# Nanobody recognition of ribosomal protein uL24

The target was large ribosomal subunit protein uL24 from the Terrabacteria group.

Target sequence: MAARVKREDTVQVVRGRDKGKRGTVQQVDRREGVALVEGVNIVKKHVRAGQQTARQAGIISMETPIALSKLMPVCPSCDRPVRVGIKALQDGTKSRVCKRCGEMLS

Starting nanobody, numbered sequentially along the chain: DVQLVESGGGLVQAGGSLRLSCAASGFTFRLYPLYWGRQAPGKGREWVSGINPNGRDTAYASSVKGRFTISRDNAKNTLYLQMNNLKPEDTALYYCARIKVGAETFDGPAYWGQGTQVTVSS

Predicted structure:
């Protein structure tokens, strides 16, 4: 079956603390049901004042994987997070389609 | 299941060096930031150093910056800590950690290894 969320998709977070944020999927781990999304699910550590220890002035920020259940792909035609359907192509392969507008998501 | 196994600890004289390793299994290593922590006898846990998933961004506690270097080898599922110019106050049980899904801070819920003892004599 074609995956709902793939590497290089633009996705939107639809649940949790990052709801509404969008980012590009960097990696997907289907076994653990998570994805690493640029700019999403950031963890922070405040380092002591006066110390320049990382790229941030006193704050260290790193992306962590987010559950796939919190993500929806963004349809480029609709510019919205959408549900995904599957369309069988003539060559026997399957493609994702936007259930809102019908366009293929690739 | 998440497993983290530290090694490379030992007894070393002040000014010496050690390289710690953390072998990871049971998860897709390259997707997660990781960190080293330590716990001296009778003291709370101290965050020491962290590294992002691709290994390009690192961070250090002020007490170890300039002396310790964190790195990772995503092909070998191994996290490292190179410790140079060791001091008696670096004596501690060193452990590696992976943040649990849903954690909001580096010092939030995590999986930890059992640790490897580092003892620095004067």
């Amino acid at each position: 079956m074609a995956a709902r969320v793939k590497r290089e998709d633009t996705v939107q977070v639809v649940r949790g603390r990052d709801k509404g944020k969008r980012g590009t999927v960097q990696q997907v781990d289907r076994r653990e049901g998570v994805a690493l999304v640029e700019g999403v699910n950031i963890v922070k550590k405040h380092v002591r004042a006066g110390q320049q220890t990382a790229r941030q002035a006193g704050i260290i920020s790193m992306e962590t994987p987010i559950a796939l259940s919190k993500l929806m792909p963004v349809c480029p035609s609709c510019d919205r997070p959408v549900r995904v359907g599957i369309k069988a192509l003539q060559d026997g392969t399957k493609s994702r389609v936007c259930k809102r507008c019908g366009e293929m998501l690739s | 299941d998440v497993q983290l196994v530290e090694s490379g600890g030992g007894l070393v004289q002040a000014g010496g060096s050690l390289r710690l390793s953390c072998a990871a299994s049971g998860f897709t290593f390259r997707l997660y930031p990781l960190y080293w922590g330590r716990q001296a006898p009778g003291k709370g846990r101290e965050w020491v150093s962290g590294i992002n998933p691709n290994g390009r961004d690192t961070a250090y506690a002020s007490s170890v910056k300039g002396r310790f270097t964190i790195s990772r080898d995503n092909a070998k599922n191994t996290l490292y800590l190179q410790m140079n110019n060791l001091k008696p106050e670096d004596t501690a049980l060193y452990y590696c950690a992976r943040i649990k899904v849903g954690a909001e801070t580096f010092d939030g819920p995590a999986y930890w290894g059992q640790g490897t003892q580092v003892t620095v004599s004067s």

All structures and outcomes described here were predicted by computation, and none was measured.

## The CDR2 flank and the base of CDR3

The first mutant carried A59W in CDR2, where alanine rested against the target's I60. Predicted binding was weaker than for the starting design, which remained the parent, the design on which further edits were made. The mutant could not be placed reliably on the target, but an indole may be too bulky for a site that accommodated a methyl group.

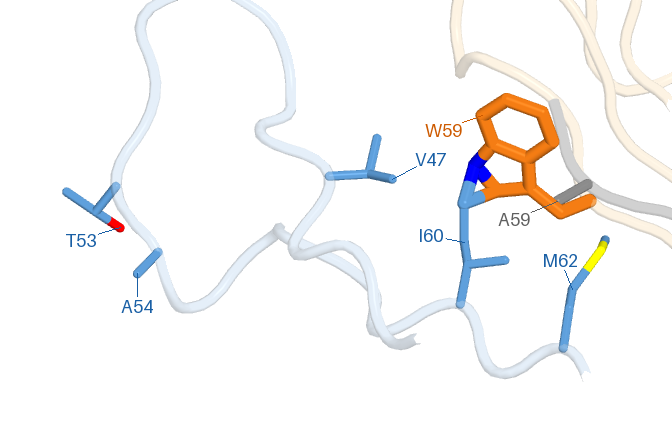
A59W near target residues V47, I60 and M62, with the old side chain in gray, the new one in orange and the target's residues in blue. These views use one predicted model apiece and draw its polar contacts as dashes; the text counts only contacts that most of the models share.

The next mutant combined I51L in CDR2 with R98I and I99V in CDR3. The binder's R98 formed a salt bridge with target E32, while its I51 and I99 only grazed target M62 and V43, respectively. This was a poorer predicted binder, with no dependable binding geometry. Losing the charge pair may have contributed, although the three effects could not be separated.

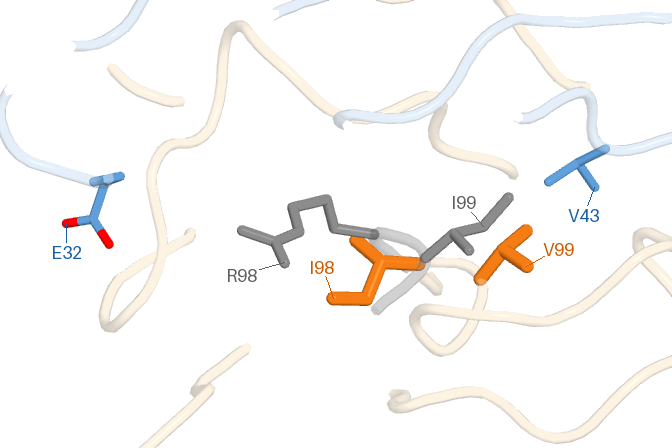
R98I and I99V with target residues E32 and V43.

## CDR1 and the neighbouring loops

L31R changed a CDR1 leucine that lay against the target's Q27 and D29. Predicted binding was far weaker, and the complex was too uncertain to assign contacts. A nearby aspartate might seem to invite arginine, but the site probably favored nonpolar packing, and partly burying a charge is costly.

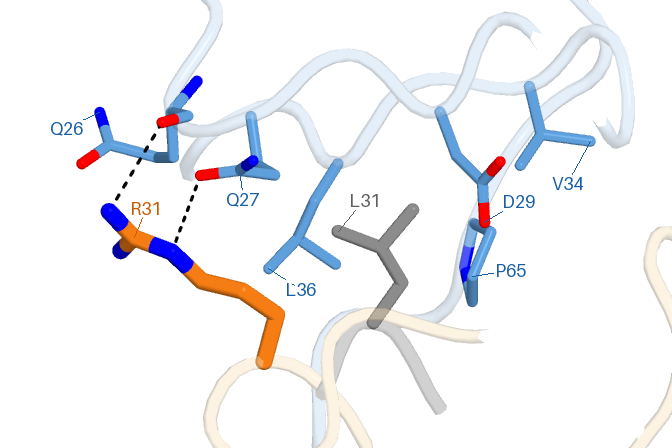
L31R among target residues Q27, D29, V34, L36 and P65.

Next door, Y32T replaced a tyrosine that hydrogen-bonded to target E32 and leaned on target P65. The mutant was a much poorer predicted binder and had no well-defined placement. Threonine keeps a hydroxyl but lacks the reach and flat face of an aromatic ring, so it probably could make neither contact.

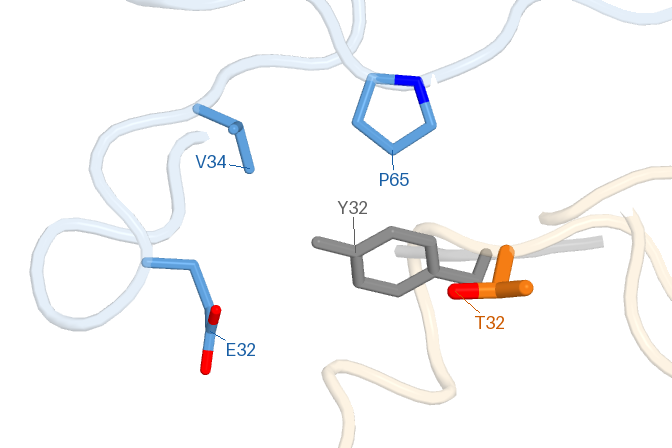
Y32T beside target residues E32, V34 and P65.

I51V shortened the CDR2 isoleucine that brushed the target's M62. Predicted binding was essentially unchanged, and the parent was kept. Valine made the same glancing contact, suggesting that the extra carbon contributed little.

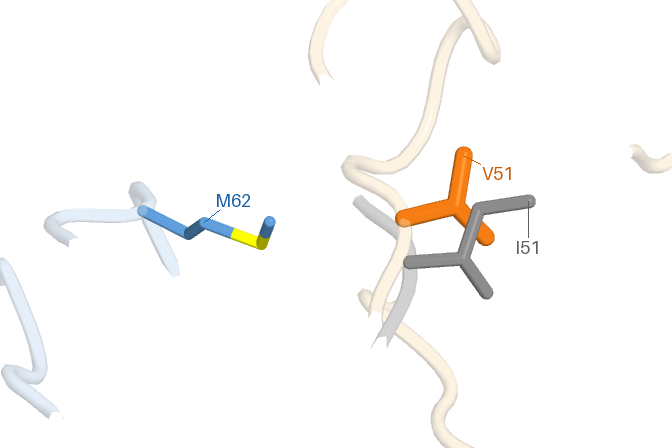
I51V with target residue M62.

Y32W exchanged the tyrosine touching target E32 and P65 for tryptophan. Predicted binding was stronger, and this mutant became the parent. The indole stayed against P65, although the hydrogen bond to E32 disappeared, as did one from binder R30 to target Q27. Aromatic faces pair well with proline rings, and the two edits at this position suggested that ring surface mattered more than a hydroxyl.

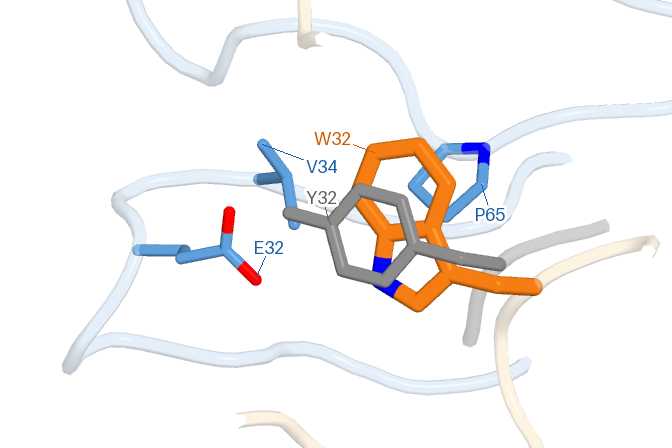
Y32W beside target residues E32, V34 and P65.

## CDR3 and the target strand around V43

I99P altered a CDR3 isoleucine that, in the new parent, sat against target V43 and T64. The result was a poorer predicted binder. Proline made no consistent contact, although binder E104 gained a main-chain hydrogen bond with target K44. Lost nonpolar packing or proline's constraint on the loop could account for the decline.

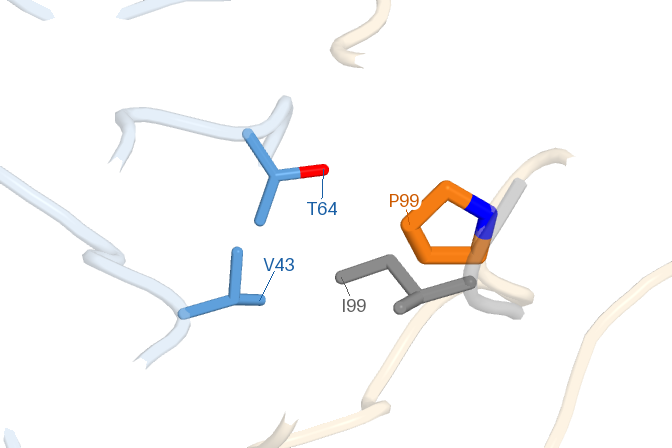
I99P with target residues V43 and T64.

F27R, D57T and F106R were made together. The binder's F27 and D57 only skimmed target E32 and M62, respectively, whereas its F106 lay across target V43, K44, K45 and M62 and shared a backbone hydrogen bond with K44. Predicted binding was far weaker, and no credible arrangement of the complex emerged. Replacing a well-packed ring with a charged group was a plausible cause, but F27R might also have disturbed the fold of CDR1.

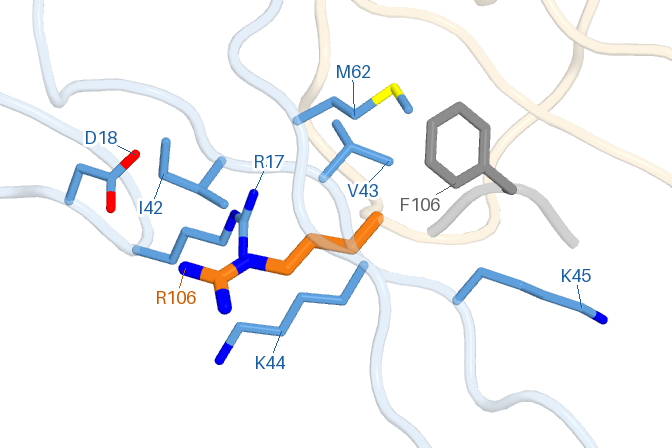
F106R, with the mutant laid onto the parent's pose, near target residues V43, K44, K45 and M62.

## The surfaces around target D29 and M62

L31M replaced the CDR1 leucine, which now touched target Q27, D29 and L36. The mutant was a better predicted binder and was carried forward as the parent. Methionine gave up L36 but reached the target's Q27, V28, D29, V34, A35 and P65. Binder T28 also settled against target D29, and binder R30 regained its hydrogen bond to target Q27. The flexible, unbranched side chain probably followed this surface more closely without bringing a charge into it.

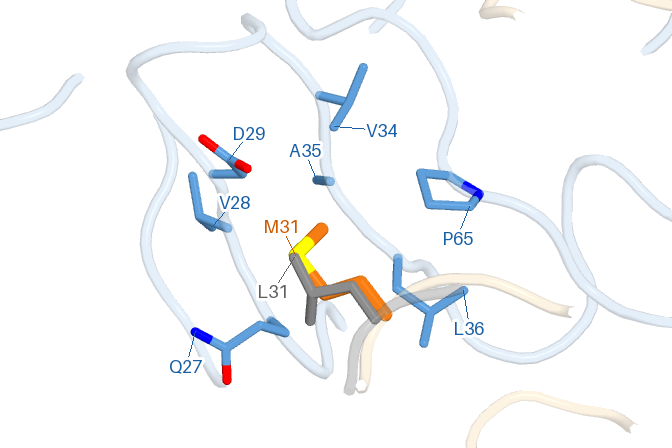
L31M among target residues Q27, V28, D29, V34, A35, L36 and P65.

In CDR2, N52L changed an asparagine that lay against the target's M62. Predicted binding was much weaker. Leucine touched both I60 and M62 of the target, but the nanobody shifted: its W47 and A59 lost target I60, and its P53 lost target L36. New contacts from CDR1 did not compensate. Even beside nonpolar partners, leucine's shape apparently fitted less well, or asparagine's amide had been supporting the loop.

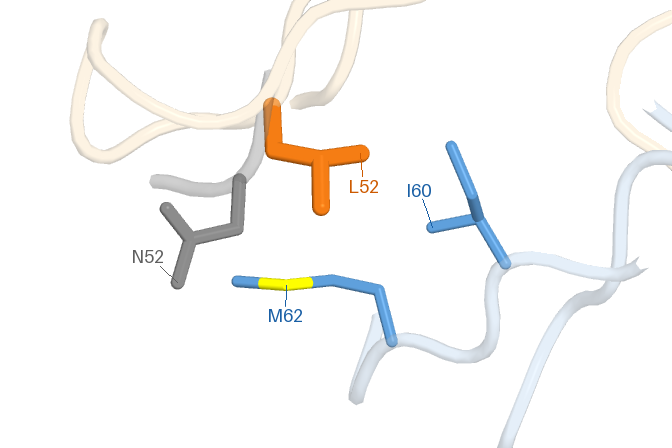
N52L with target residues I60 and M62.

M31I put a branched side chain in place of the methionine spanning the target patch around Q27, V34 and P65. Predicted binding was about the same, and the parent kept methionine. Isoleucine touched target Q27, L36 and P65, while binder T28 gained a backbone hydrogen bond to target D29. The site seemed to allow more than one nonpolar packing arrangement.

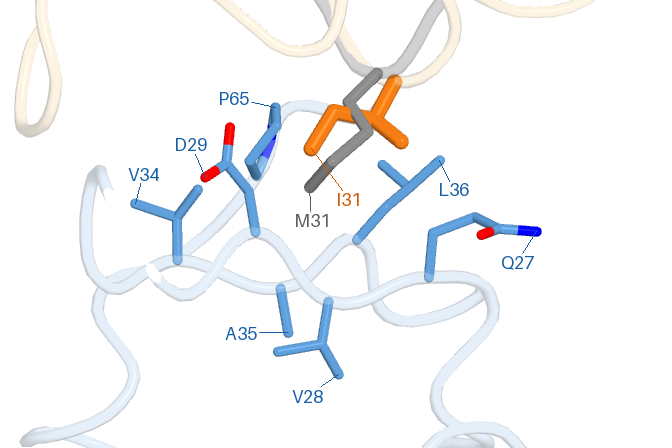
M31I among target residues Q27, D29, V34, L36 and P65.

T28K replaced a CDR1 threonine that rested on target D29 and hydrogen-bonded to it. This was a comparable predicted binder, and the edit was not retained. Lysine still lay against D29 but hydrogen-bonded to the backbone of target V28, with no salt bridge. One polar contact had apparently been traded for another of similar value.

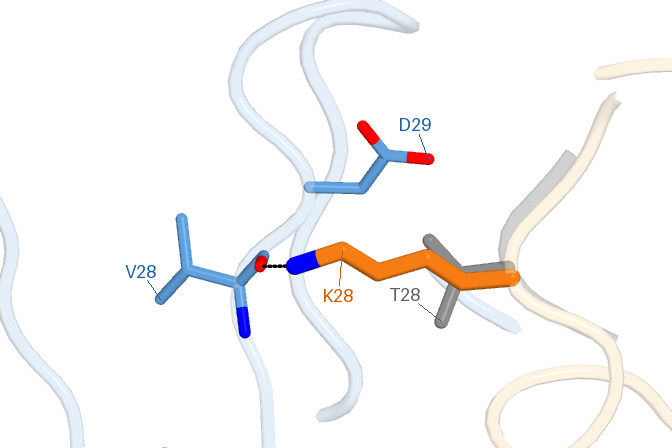
T28K with target residues V28 and D29.

## Contacts across the three loops

Another mutant joined R30Y, F106V and D107Y. In the parent, R30 hydrogen-bonded to target Q27, F106 covered target V43, K45 and M62, and D107 formed a salt bridge with that same lysine. Predicted binding was weaker. The binder's Y30 merely touched Q27, its V106 reached only K45, and its Y107 offered a hydrogen bond in place of the charge pair. Other CDR1 contacts also rearranged. Reduced nonpolar coverage and the missing salt bridge were likely costs, though neither was tested alone.

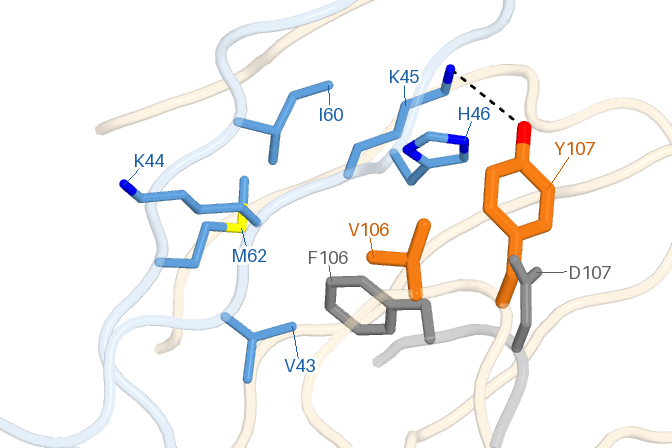
F106V and D107Y near target residues V43, K45 and M62.

T28S, R98K and V101Y altered, respectively, the threonine bonded to target D29, the arginine paired with target E32 and a valine resting on target V34. Predicted binding held level, and the parent was unchanged. Serine kept the bond to D29 and added a backbone bond to E32, lysine found no lasting partner, and tyrosine reached target I66 and hydrogen-bonded to the backbone of target A67. Elsewhere, CDR3 gained backbone bonds to target R17 and K44 but lost its contact with target T64. Gains may have offset losses, and the salt bridge to E32 was dispensable in this combination.

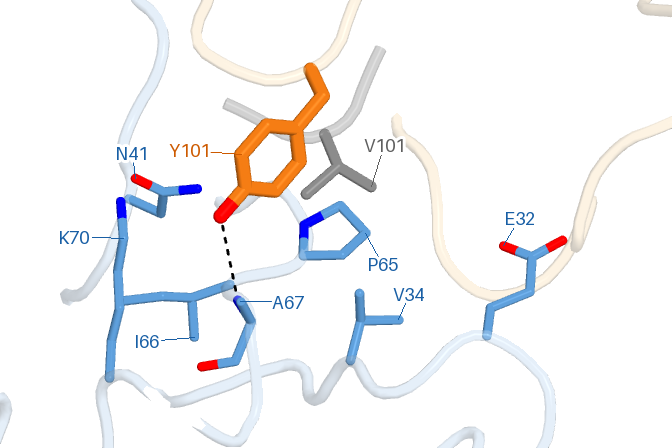
V101Y near target residues V34, I66 and A67.

R30N, P53H and D57I changed the arginine bonded to target Q27, a proline against target L36 and an aspartate at the fringe of target M62. The mutant was a better predicted binder, and all three edits passed into the parent. Asparagine bonded to Q27 through its backbone, histidine stayed against L36, and isoleucine lightly touched target S61 and M62. These similar contacts did not explain the gain, and no single edit could be credited.

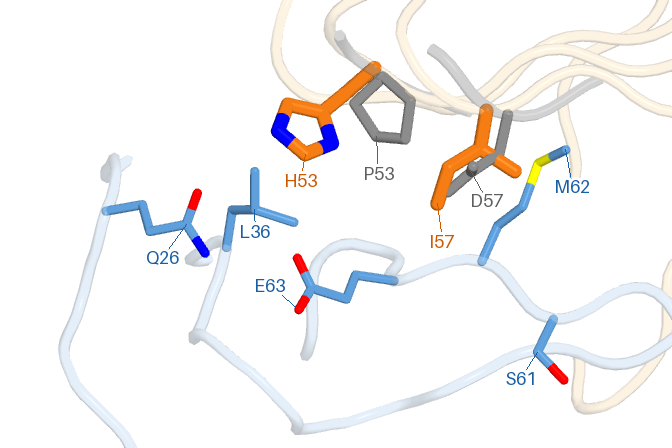
P53H and D57I near target residues L36, S61 and M62.

## The edge of CDR1

N30S shortened the asparagine whose backbone bonded to target Q27. Predicted binding was similar, so asparagine stayed. Serine preserved that bond and added one from its side chain, which may have gained little because such bonds compete with water.

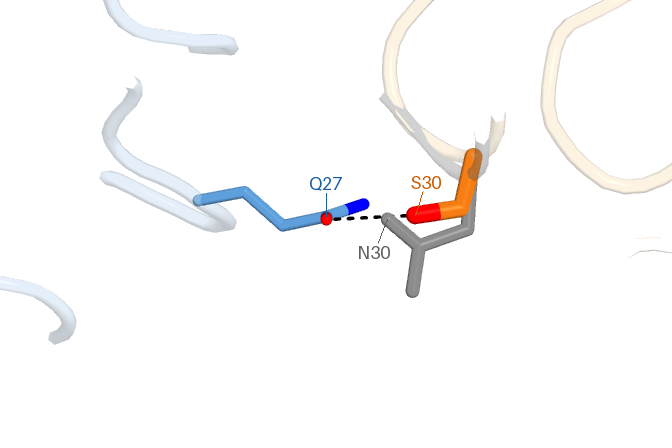
N30S with target residue Q27.

F27L replaced a phenylalanine in marginal contact with the target's E32. The mutant was an equivalent predicted binder and was not adopted. Leucine had no persistent contact with the target, consistent with a small direct role for this position.

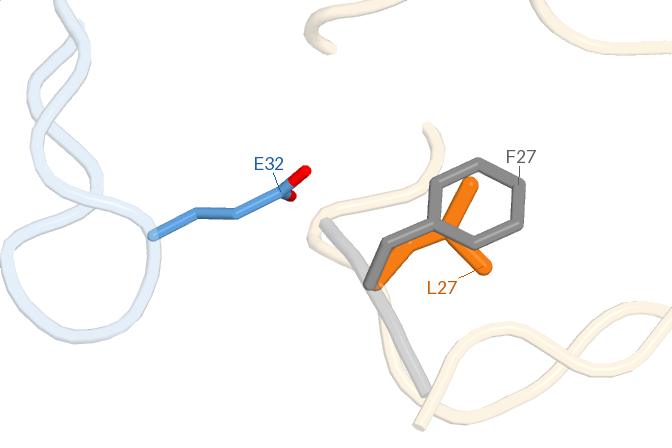
F27L with target residue E32.

## The whole interface

The best design carried R30N, L31M, Y32W, P53H and D57I. It was a far better predicted binder than the starting nanobody, and its interface was modelled with confidence.

Final sequence: DVQLVESGGGLVQAGGSLRLSCAASGFTFNMWPLYWGRQAPGKGREWVSGINHNGRITAYASSVKGRFTISRDNAKNTLYLQMNNLKPEDTALYYCARIKVGAETFDGPAYWGQGTQVTVSS

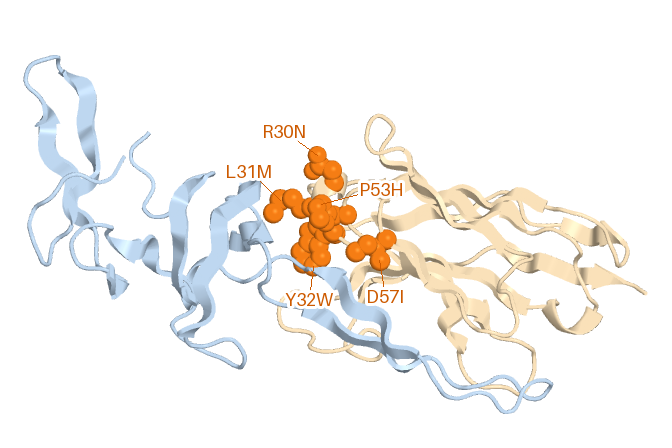
The final complex, with the target in pale blue, the binder in pale orange and side chains that differ from the start as orange spheres.

The predictions favored close nonpolar packing from CDR1: methionine or isoleucine at binder position 31, between target Q27 and P65, and tryptophan at position 32 against that proline. They also favored keeping the binder's compact N52 and A59 beside target M62 and I60, and its I99 against target V43 and T64. Evidence from combined edits supported the aromatic F106 and acidic D107 of the binder at target K45, and its N30, H53 and I57 as a set. Binder positions 27, 28, 30 and 51 tolerated the single edits tried.

The changes to avoid in the binder, according to the predictions, were arginine at 31, a small side chain such as threonine at 32, leucine at 52, tryptophan at 59 and proline at 99. Shape and fit appeared to matter more against this target than an added hydrogen bond or a nearby opposite charge.